# Substitutions in a nanobody against an Acidisoma DUF3253 protein

The target was the DUF3253 domain-containing protein from Acidisoma.

Target sequence: MDELNGQVEATETAADAGAEKKLNSYEAAILLMVAKTEGGKSITPADVAMSLSENWRPVLHHVRAAARRLAEQGLIEILRHGKPVEPAAMKGVIRLRLKQSS

Starting nanobody, numbered sequentially along the chain: EVQLQASGGGLVQPGGSLRLSCAASGIIGSIVIWSWYRQAPGKQREVVATIVDDGRISYQDSVEGRFTISRDMAKNTVYLQMNSLKPEDTAVYFCNAVIRSDPVTLYWGQGTQVTVSS

Backbone model:
């Protein structure tokens, strides 16, 4: 039992306890690439797309959608002009990196 | 099957400390990313701290300097030392692991309640 005495456990926690989520190829590519990227550096959606396909432009929107999903989970941050932006507000040219301390 | 179990939560006064741990069992593959998340009632889940397999660490601004993430690779366990706790740190805390398996897989642990209150 992991709940304190008398405390209300949040029944709508976002964690599906014990849940497994297999990542699609776009999500996996983003995470593996940002994990290899040195601190303070970032990658672009095009970098990820190129790693997945020689004809990468058609899949770019899939990479951007995957990046949004990962940023919403707090695994990465989306940057515009070198500054983090909210995933729901991402537009235009963006860069991606693991969330890290500055 | 992979299971993540978070523990170490509790009721503590402001300024107090707690140490959370999250042990992974059933791992096939290597853990690339460990993260601690928290979710307060009525709020969205947010990342608190992350450690990557090469040792790089990041923290949410609101906890930097107060919380320390660490790991024991031999035990497949991640820790969160939480110092100088504030009422706004009250939440259910969860751990998360990204595992380089085929396919790459994300696992969520069961949460542990942290309550900071006088």
């Amino acid at each position: 039992m992991d709940e304190l005495n008398g405390q209300v456990e949040a029944t709508e926690t976002a964690a599906d306890a014990g849940a497994e989520k297999k990542l699609n190829s776009y999500e996996a590519a983003i995470l593996l690439m940002v994990a290899k990227t040195e601190g303070g550096k970032s990658i672009t959606p095009a970098d990820v797309a190129m790693s997945l396909s020689e004809n990468w432009r058609p899949v770019l929107h899939h990479v951007r959608a995957a990046a949004r999903r990962l940023a919403e989970q707090g695994l990465i941050e989306i940057l515009r002009h070198g500054k983090p932006v909210e995933p729901a507000a991402m537009k235009g040219v963006i860069r991606l990196r693991l969330k890290q301390s500055s | 099957e992979v299971q993540l179990q978070a523990s170490g939560g509790g009721l503590v006064q402001p300024g107090g400390s707690l140490r959370l741990s999250c042990a992974a069992s059933g791992i096939i593959g290597s853990i690339v990313i460990w993260s601690w998340y928290r979710q307060a009632p009525g709020k969205q889940r947010e990342v608190v701290a992350t450690i990557v397999d090469d040792g790089r660490i990041s923290y949410q601004d609101s906890v930097e300097g107060r919380f320390t993430i660490s790991r024991d690779m031999a035990k497949n366990t991640v820790y969160l030392q939480m110092n100088s706790l504030k009422p706004e740190d009250t939440a259910v805390y969860f751990c998360n692991a990204v595992i380089r398996s085929d396919p790459v897989t994300l696992y969520w642990g069961q949460g542990t309640q942290v309550t900071v209150s006088s």

All structures and effects on binding were computed rather than measured, and may be mistaken.

## Mutant 1

Changing binder threonine 105 to isoleucine, in CDR3, was predicted to strengthen binding, and this mutant became the reference. Threonine had rested against target Glu20 and Lys22, whereas isoleucine kept only Glu20. Binder Tyr107 gained target Ala19, and binder Val52 lost target Ala35. Isoleucine may have suited the strand that CDR3 paired with the target, but the contacts alone did not explain the gain.

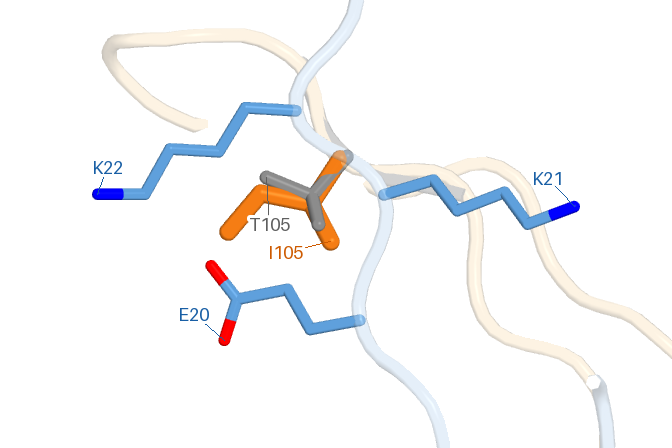
Threonine 105 to isoleucine, with the old side chain gray, the new one orange, and target Glu20, Lys21 and Lys22 blue. Only one of the repeated predictions is pictured each time, with dashes for its possible hydrogen bonds; the discussion ignores those that don't recur across predictions.

## Mutant 2

Tyrosine 107 to serine, also in CDR3, gave a far better predicted binder and was carried forward. The ring had lain against target Ala19 and Glu20, which serine only grazed. Binder Val2 gained a backbone hydrogen bond to target Glu20, and binder Ile105 reached target Lys22. Removing bulk may have let these neighbors settle against the target strand.

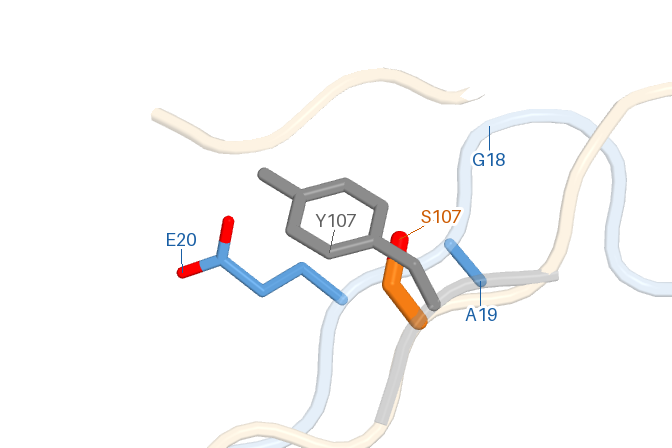
Tyrosine 107 to serine beside target Gly18, Ala19 and Glu20.

## Mutant 3

The CDR3 substitution arginine 100 to isoleucine was computed to be highly unfavorable, so the reference stood. Arginine had sat near the similarly charged target Lys36, while isoleucine packed against target Leu32. Binder Ile105 also lost target Lys22. Exchanging possible repulsion for hydrophobic contact usually helps, so the local chemistry left the penalty unexplained.

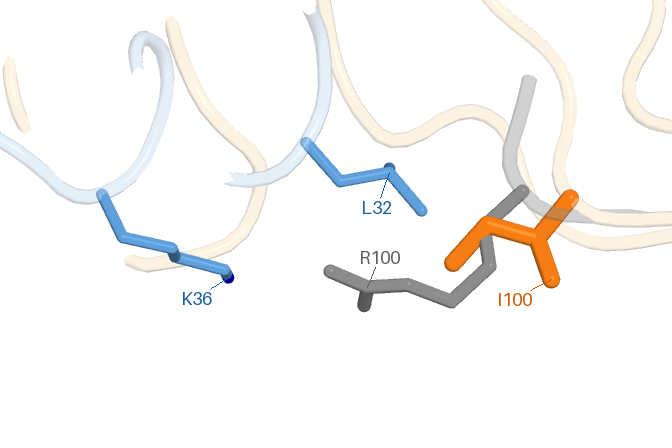
Arginine 100 to isoleucine near target Leu32 and Lys36.

## Mutant 4

Binder arginine 100 to valine was expected to hurt greatly and was dropped. The shorter side chain scarcely reached target Leu32, binder Val32 lost that same leucine, and binder Ile105 again left target Lys22. Together with isoleucine, this suggested that branched hydrophobic residues fitted this loop position poorly.

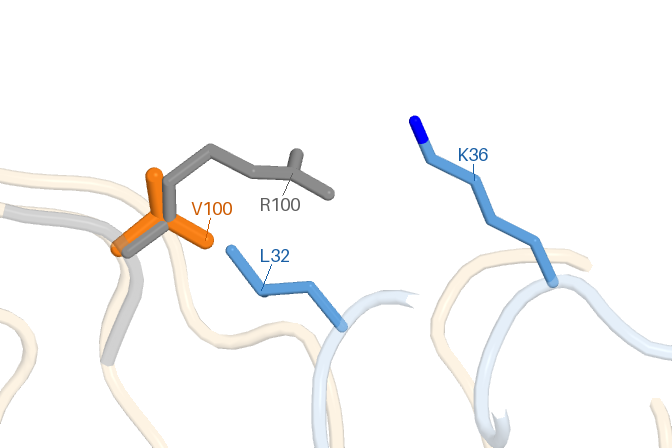
Arginine 100 to valine near target Leu32 and Lys36.

## Mutant 5

Arginine 56 to leucine in CDR2, with proline 103 to valine in CDR3, was predicted to weaken binding sharply. Neither was kept. Arginine had hydrogen-bonded to the backbone of target Ala35 and Thr37. Leucine, whose side chain cannot do so, leaned on target Lys36, while valine retained proline's contact with target Lys22. The lost hydrogen bonds plausibly outweighed a new salt bridge from binder Asp54 to target Lys36, although neither substitution was tested alone.

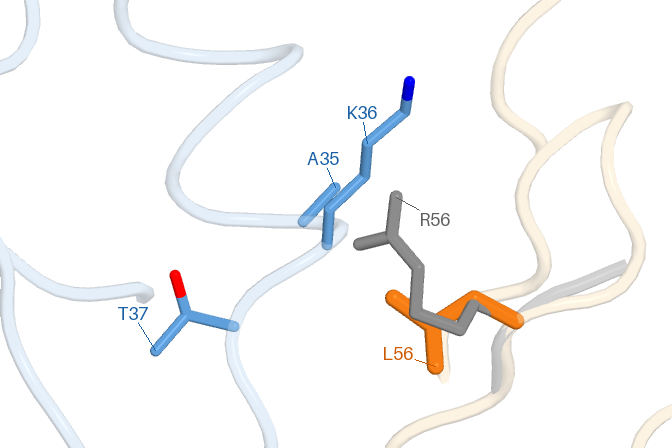
Arginine 56 to leucine near target Ala35, Lys36 and Thr37, with the old binder overlaid on the new pose.

## Mutant 6

Combining binder valine 52 to serine, arginine 100 to tyrosine and serine 107 to glycine produced a much poorer predicted binder, which was set aside. In CDR2, Ser52 exchanged valine's faint contacts with target Ala35 and Leu98 for packing against target Lys36. Binder Tyr100 found no stable partner, and Gly107 stayed marginal. The pose shifted, costing hydrogen bonds from binder Tyr37 and Arg56 to the target backbone, but no single substitution could be blamed.

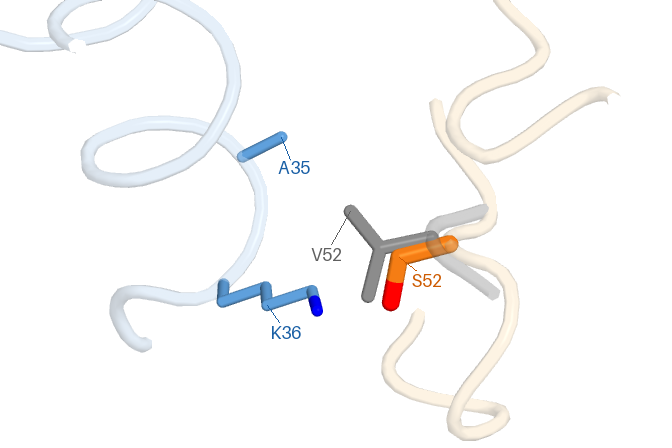
Valine 52 to serine near target Ala35 and Lys36, with the old binder overlaid on the new pose.

## Mutant 7

Proline 103 to tryptophan, valine 104 to isoleucine and isoleucine 105 to glutamine, all in CDR3, were together predicted to be severely damaging and were discarded. In the reference, binder Val104 paired its backbone with target Leu23 and touched target Ala28, while its neighbors covered target Glu20 and Lys22. The mutant could not be placed reliably, perhaps because the added bulk disturbed strand pairing.

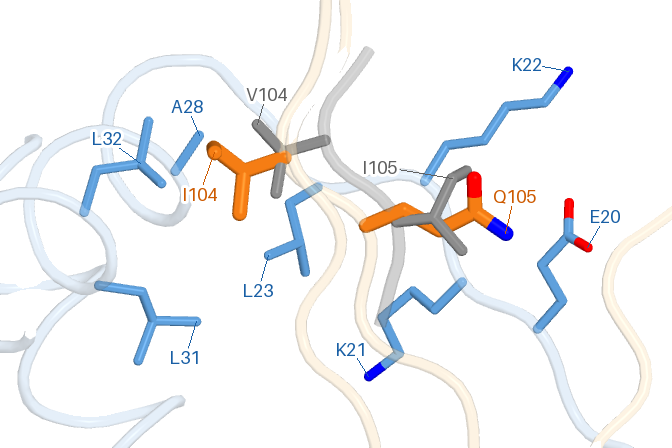
Valine 104 to isoleucine and isoleucine 105 to glutamine, overlaid on the reference pose near target Glu20 to Leu23 and Ala28.

## Mutant 8

Aspartate 54 to glycine in CDR2, with arginine 100 to lysine in CDR3, was expected to help, and the pair entered the reference. Position 54 had no lasting target contact before or after. Lysine remained near target Lys36 but also packed against target Leu32, and binder Arg56 moved a hydrogen bond from the backbone of target Ala35 to that of Val34. Lysine's flexible stem may have supplied packing while preserving the charge, though glycine could equally have helped by relaxing CDR2.

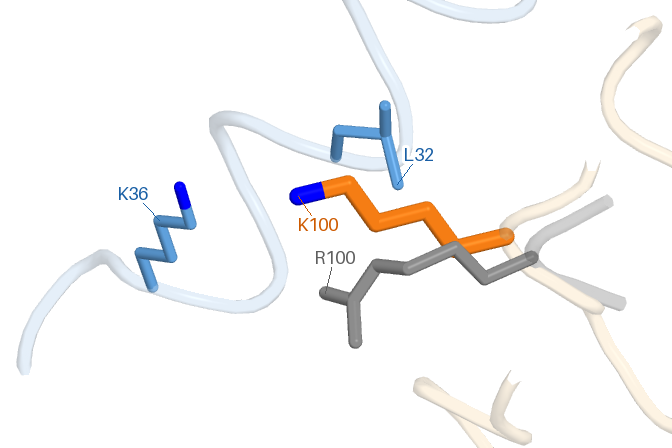
Arginine 100 to lysine near target Leu32 and Lys36.

## Mutant 9

Binder proline 103 to serine was predicted to be tolerated, with too little change to replace the reference. Serine lay against target Lys22 as proline had. Binder Val104 exchanged packing with target Leu23 for Leu32, binder Gln110 gained target Ala17, and binder Gly109 lost a backbone hydrogen bond with target Gly18. These shifts apparently balanced out.

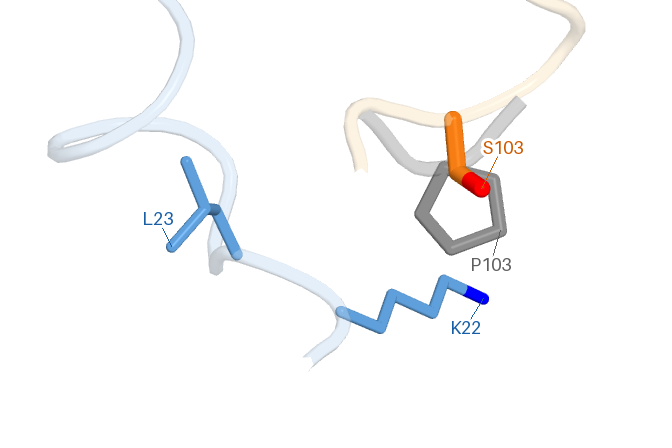
Proline 103 to serine beside target Lys22 and Leu23.

## Mutant 10

Binder proline 103 to glutamine was computed to be roughly neutral and was not adopted. Contact with target Lys22 persisted at this position, although binder Ile105 lost it. Binder Arg56 regained its hydrogen bond to target Ala35 as binder Gly109 lost its bond to target Gly18. Proline's rigid ring seemed dispensable.

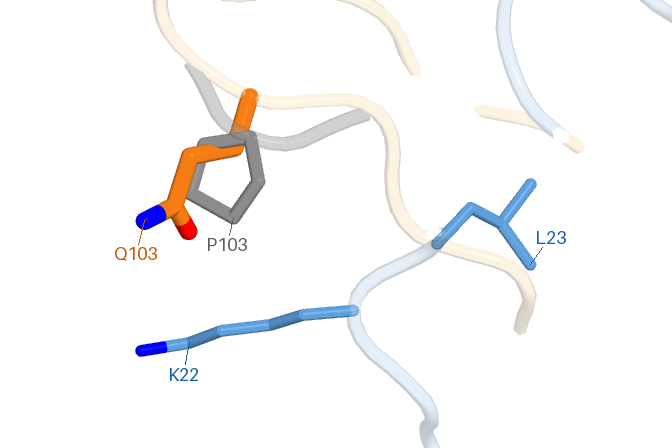
Proline 103 to glutamine beside target Lys22 and Leu23.

## Mutant 11

Threonine 50 to glutamine in CDR2, plus proline 103 to aspartate and isoleucine 105 to asparagine in CDR3, was predicted to weaken binding greatly. The reference was retained. Threonine had only brushed target Leu98, proline had met target Lys22, and isoleucine had spanned target Glu20 and Lys22. No dependable pose emerged to show new contacts, but asparagine's low preference for strands was one possible cause.

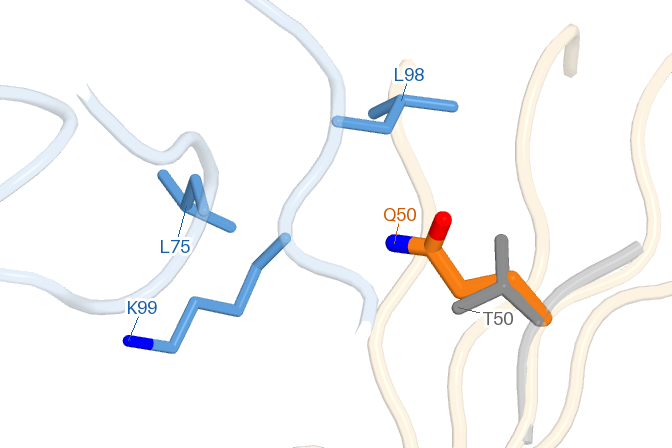
Threonine 50 to glutamine, overlaid on the reference pose near target Leu75, Leu98 and Lys99.

## Mutant 12

In CDR1, valine 32 to isoleucine with isoleucine 33 to threonine made a far poorer predicted binder and went no further. Position 32 still touched target Leu32. Binder Ile33 had covered target Leu31 and Ala35, whereas threonine lost the former and hardly reached the latter. A smaller, more polar residue on this hydrophobic helix face was the likelier culprit, though it was not isolated.

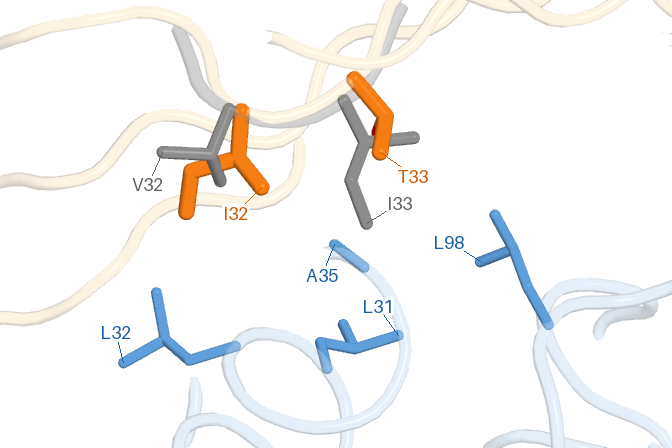
Valine 32 to isoleucine and isoleucine 33 to threonine near target Leu31, Leu32, Ala35 and Leu98.

## Mutant 13

Binder isoleucine 33 to asparagine, isoleucine 105 to tyrosine and leucine 106 to isoleucine were jointly computed to be very unfavorable, leaving the reference unchanged. Binder Leu106 had paired its backbone with target Lys21 and nestled against target Leu23 and Leu75. The mutant's placement was uncertain, but it may have compromised both the helix contact at position 33 and the strand contacts at 105 and 106.

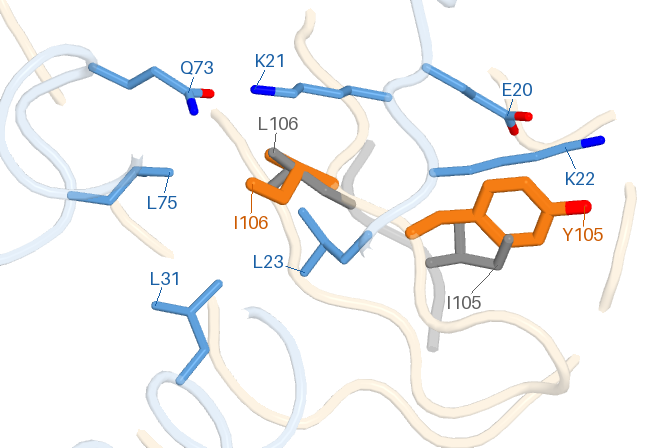
Leucine 106 to isoleucine and isoleucine 105 to tyrosine near target Glu20 to Leu23 and Leu75.

## Mutant 14

Asparagine 96 to tryptophan, isoleucine 105 to aspartate and leucine 106 to asparagine, all in CDR3, were expected to hurt badly as a set and were rejected. Binder Asn96 had just skimmed target Leu75. With no credible pose for the mutant, explanations stayed tentative: tryptophan might have crowded that spot, aspartate might have repelled target Glu20, and asparagine would have poorly matched target Leu23 and Leu75.

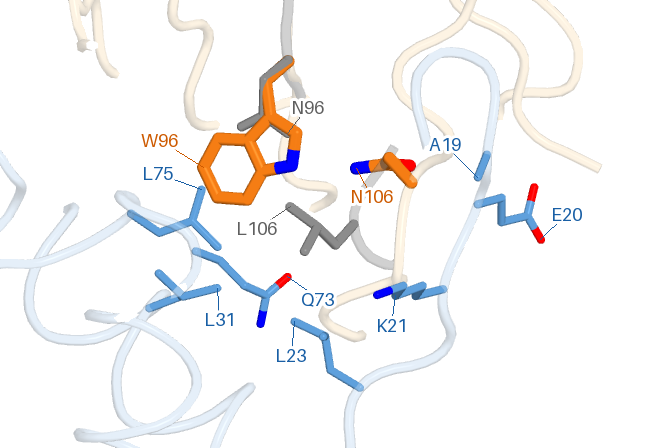
Leucine 106 to asparagine and asparagine 96 to tryptophan, overlaid on the reference pose near target Lys21, Leu23 and Leu75.

## Mutant 15

Serine 30 to threonine in CDR1, serine 58 to threonine in CDR2 and proline 103 to serine in CDR3 were together predicted to be advantageous and formed the new reference. Position 30 still lacked a steady partner, binder Thr58 now lightly touched target Gln100, and binder Ser103 kept target Lys22. Binder Ile33 and Gln60 gained target Leu98 and Ser102, respectively. Since Ser103 alone had been neutral, one or both threonines probably contributed, perhaps indirectly.

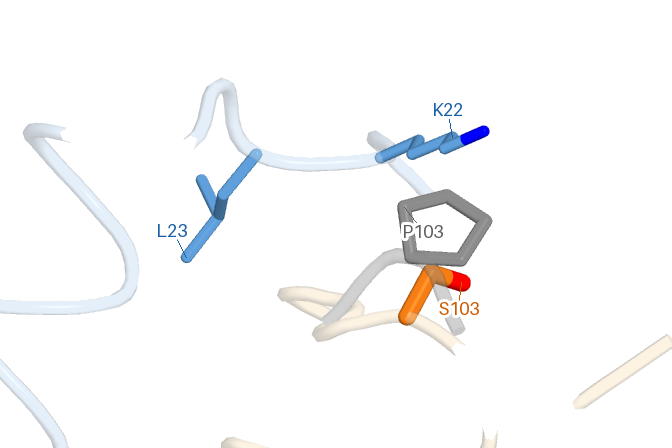
Proline 103 to serine beside target Lys22 and Leu23.

## Mutant 16

Valine 98 to asparagine with valine 104 to lysine, both in CDR3, was predicted to be strongly damaging and was not kept. Binder Val98 had contacted target Leu31, and binder Val104 had sat against target Ala28 and Leu32. No reliable pose was found, plausibly because polar and charged groups are costly to bury against this nonpolar surface.

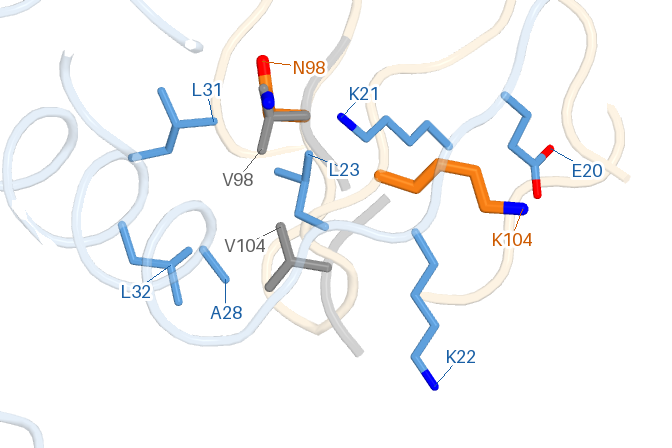
Valine 104 to lysine and valine 98 to asparagine, overlaid on the reference pose near target Leu23, Ala28, Leu31 and Leu32.

## Mutant 17

Binder valine 52 to asparagine, serine 103 to proline and serine 107 to tyrosine yielded a much poorer predicted binder, so the reference held. Asparagine kept valine's contact with target Ala35 and added a hydrogen bond to its backbone. Tyrosine covered target Gly18 to Glu20 and bonded to the Gly18 backbone. However, binder Val2 lost its bond to target Glu20, while binder Val32 and Ile33 lost target Leu32 and Leu31, respectively. As Mutant 2 had suggested, tyrosine's local contacts may have come at a cost elsewhere, though its share here was not isolated.

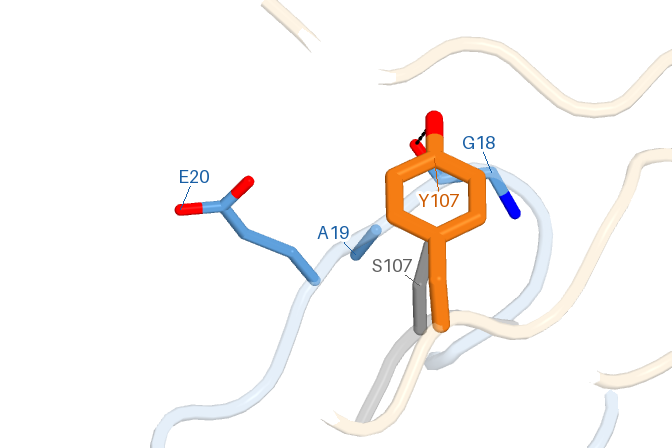
Serine 107 to tyrosine beside target Gly18, Ala19 and Glu20.

## What the predictions favored

Mutant 15 was the best design, and a far better predicted binder than the start. Its changed residues were Thr30, Gly54, Thr58, Lys100, Ser103, Ile105 and Ser107.

Final sequence: EVQLQASGGGLVQPGGSLRLSCAASGIIGTIVIWSWYRQAPGKQREVVATIVDGGRITYQDSVEGRFTISRDMAKNTVYLQMNSLKPEDTAVYFCNAVIKSDSVILSWGQGTQVTVSS

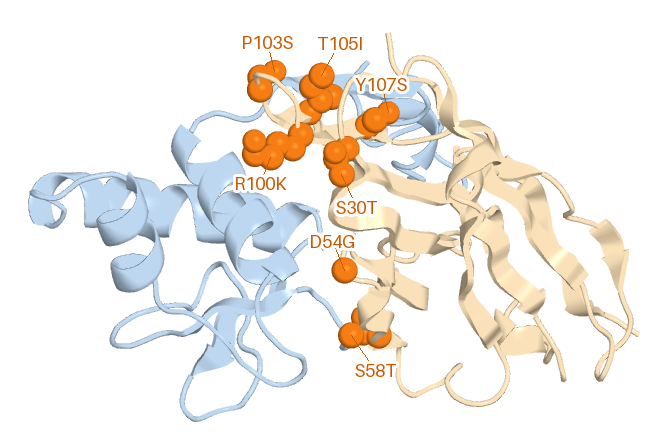
The final complex, with the target pale blue, the binder pale orange and side chains differing from the start as orange spheres.

The predictions favored a CDR3 that paired with the target as a strand, through backbone hydrogen bonds from binder Val104, Leu106 and Trp108 to target Leu23, Lys21, Ala19 and Gly18. Along it, they preferred isoleucine to threonine at 105 and small serine to tyrosine at 107, while 103 accepted proline, serine or glutamine.

They also favored hydrophobic side chains at binder positions 32, 33, 98, 104 and 106, covering target Leu23, Leu31, Leu32 and Leu75. Around that patch, binder Arg56 and Tyr37 hydrogen-bonded to the target backbone, and binder Arg45 formed a salt bridge with target Asp16. Binder position 100 fared best when long and positively charged, despite nearby target Lys36.

The clearest things to avoid in the binder were isoleucine or valine at 100 and tyrosine at 107. Polar replacements in the hydrophobic patch or at 105, and removal of Arg56, were also predicted to weaken binding, although that evidence came only from combined substitutions.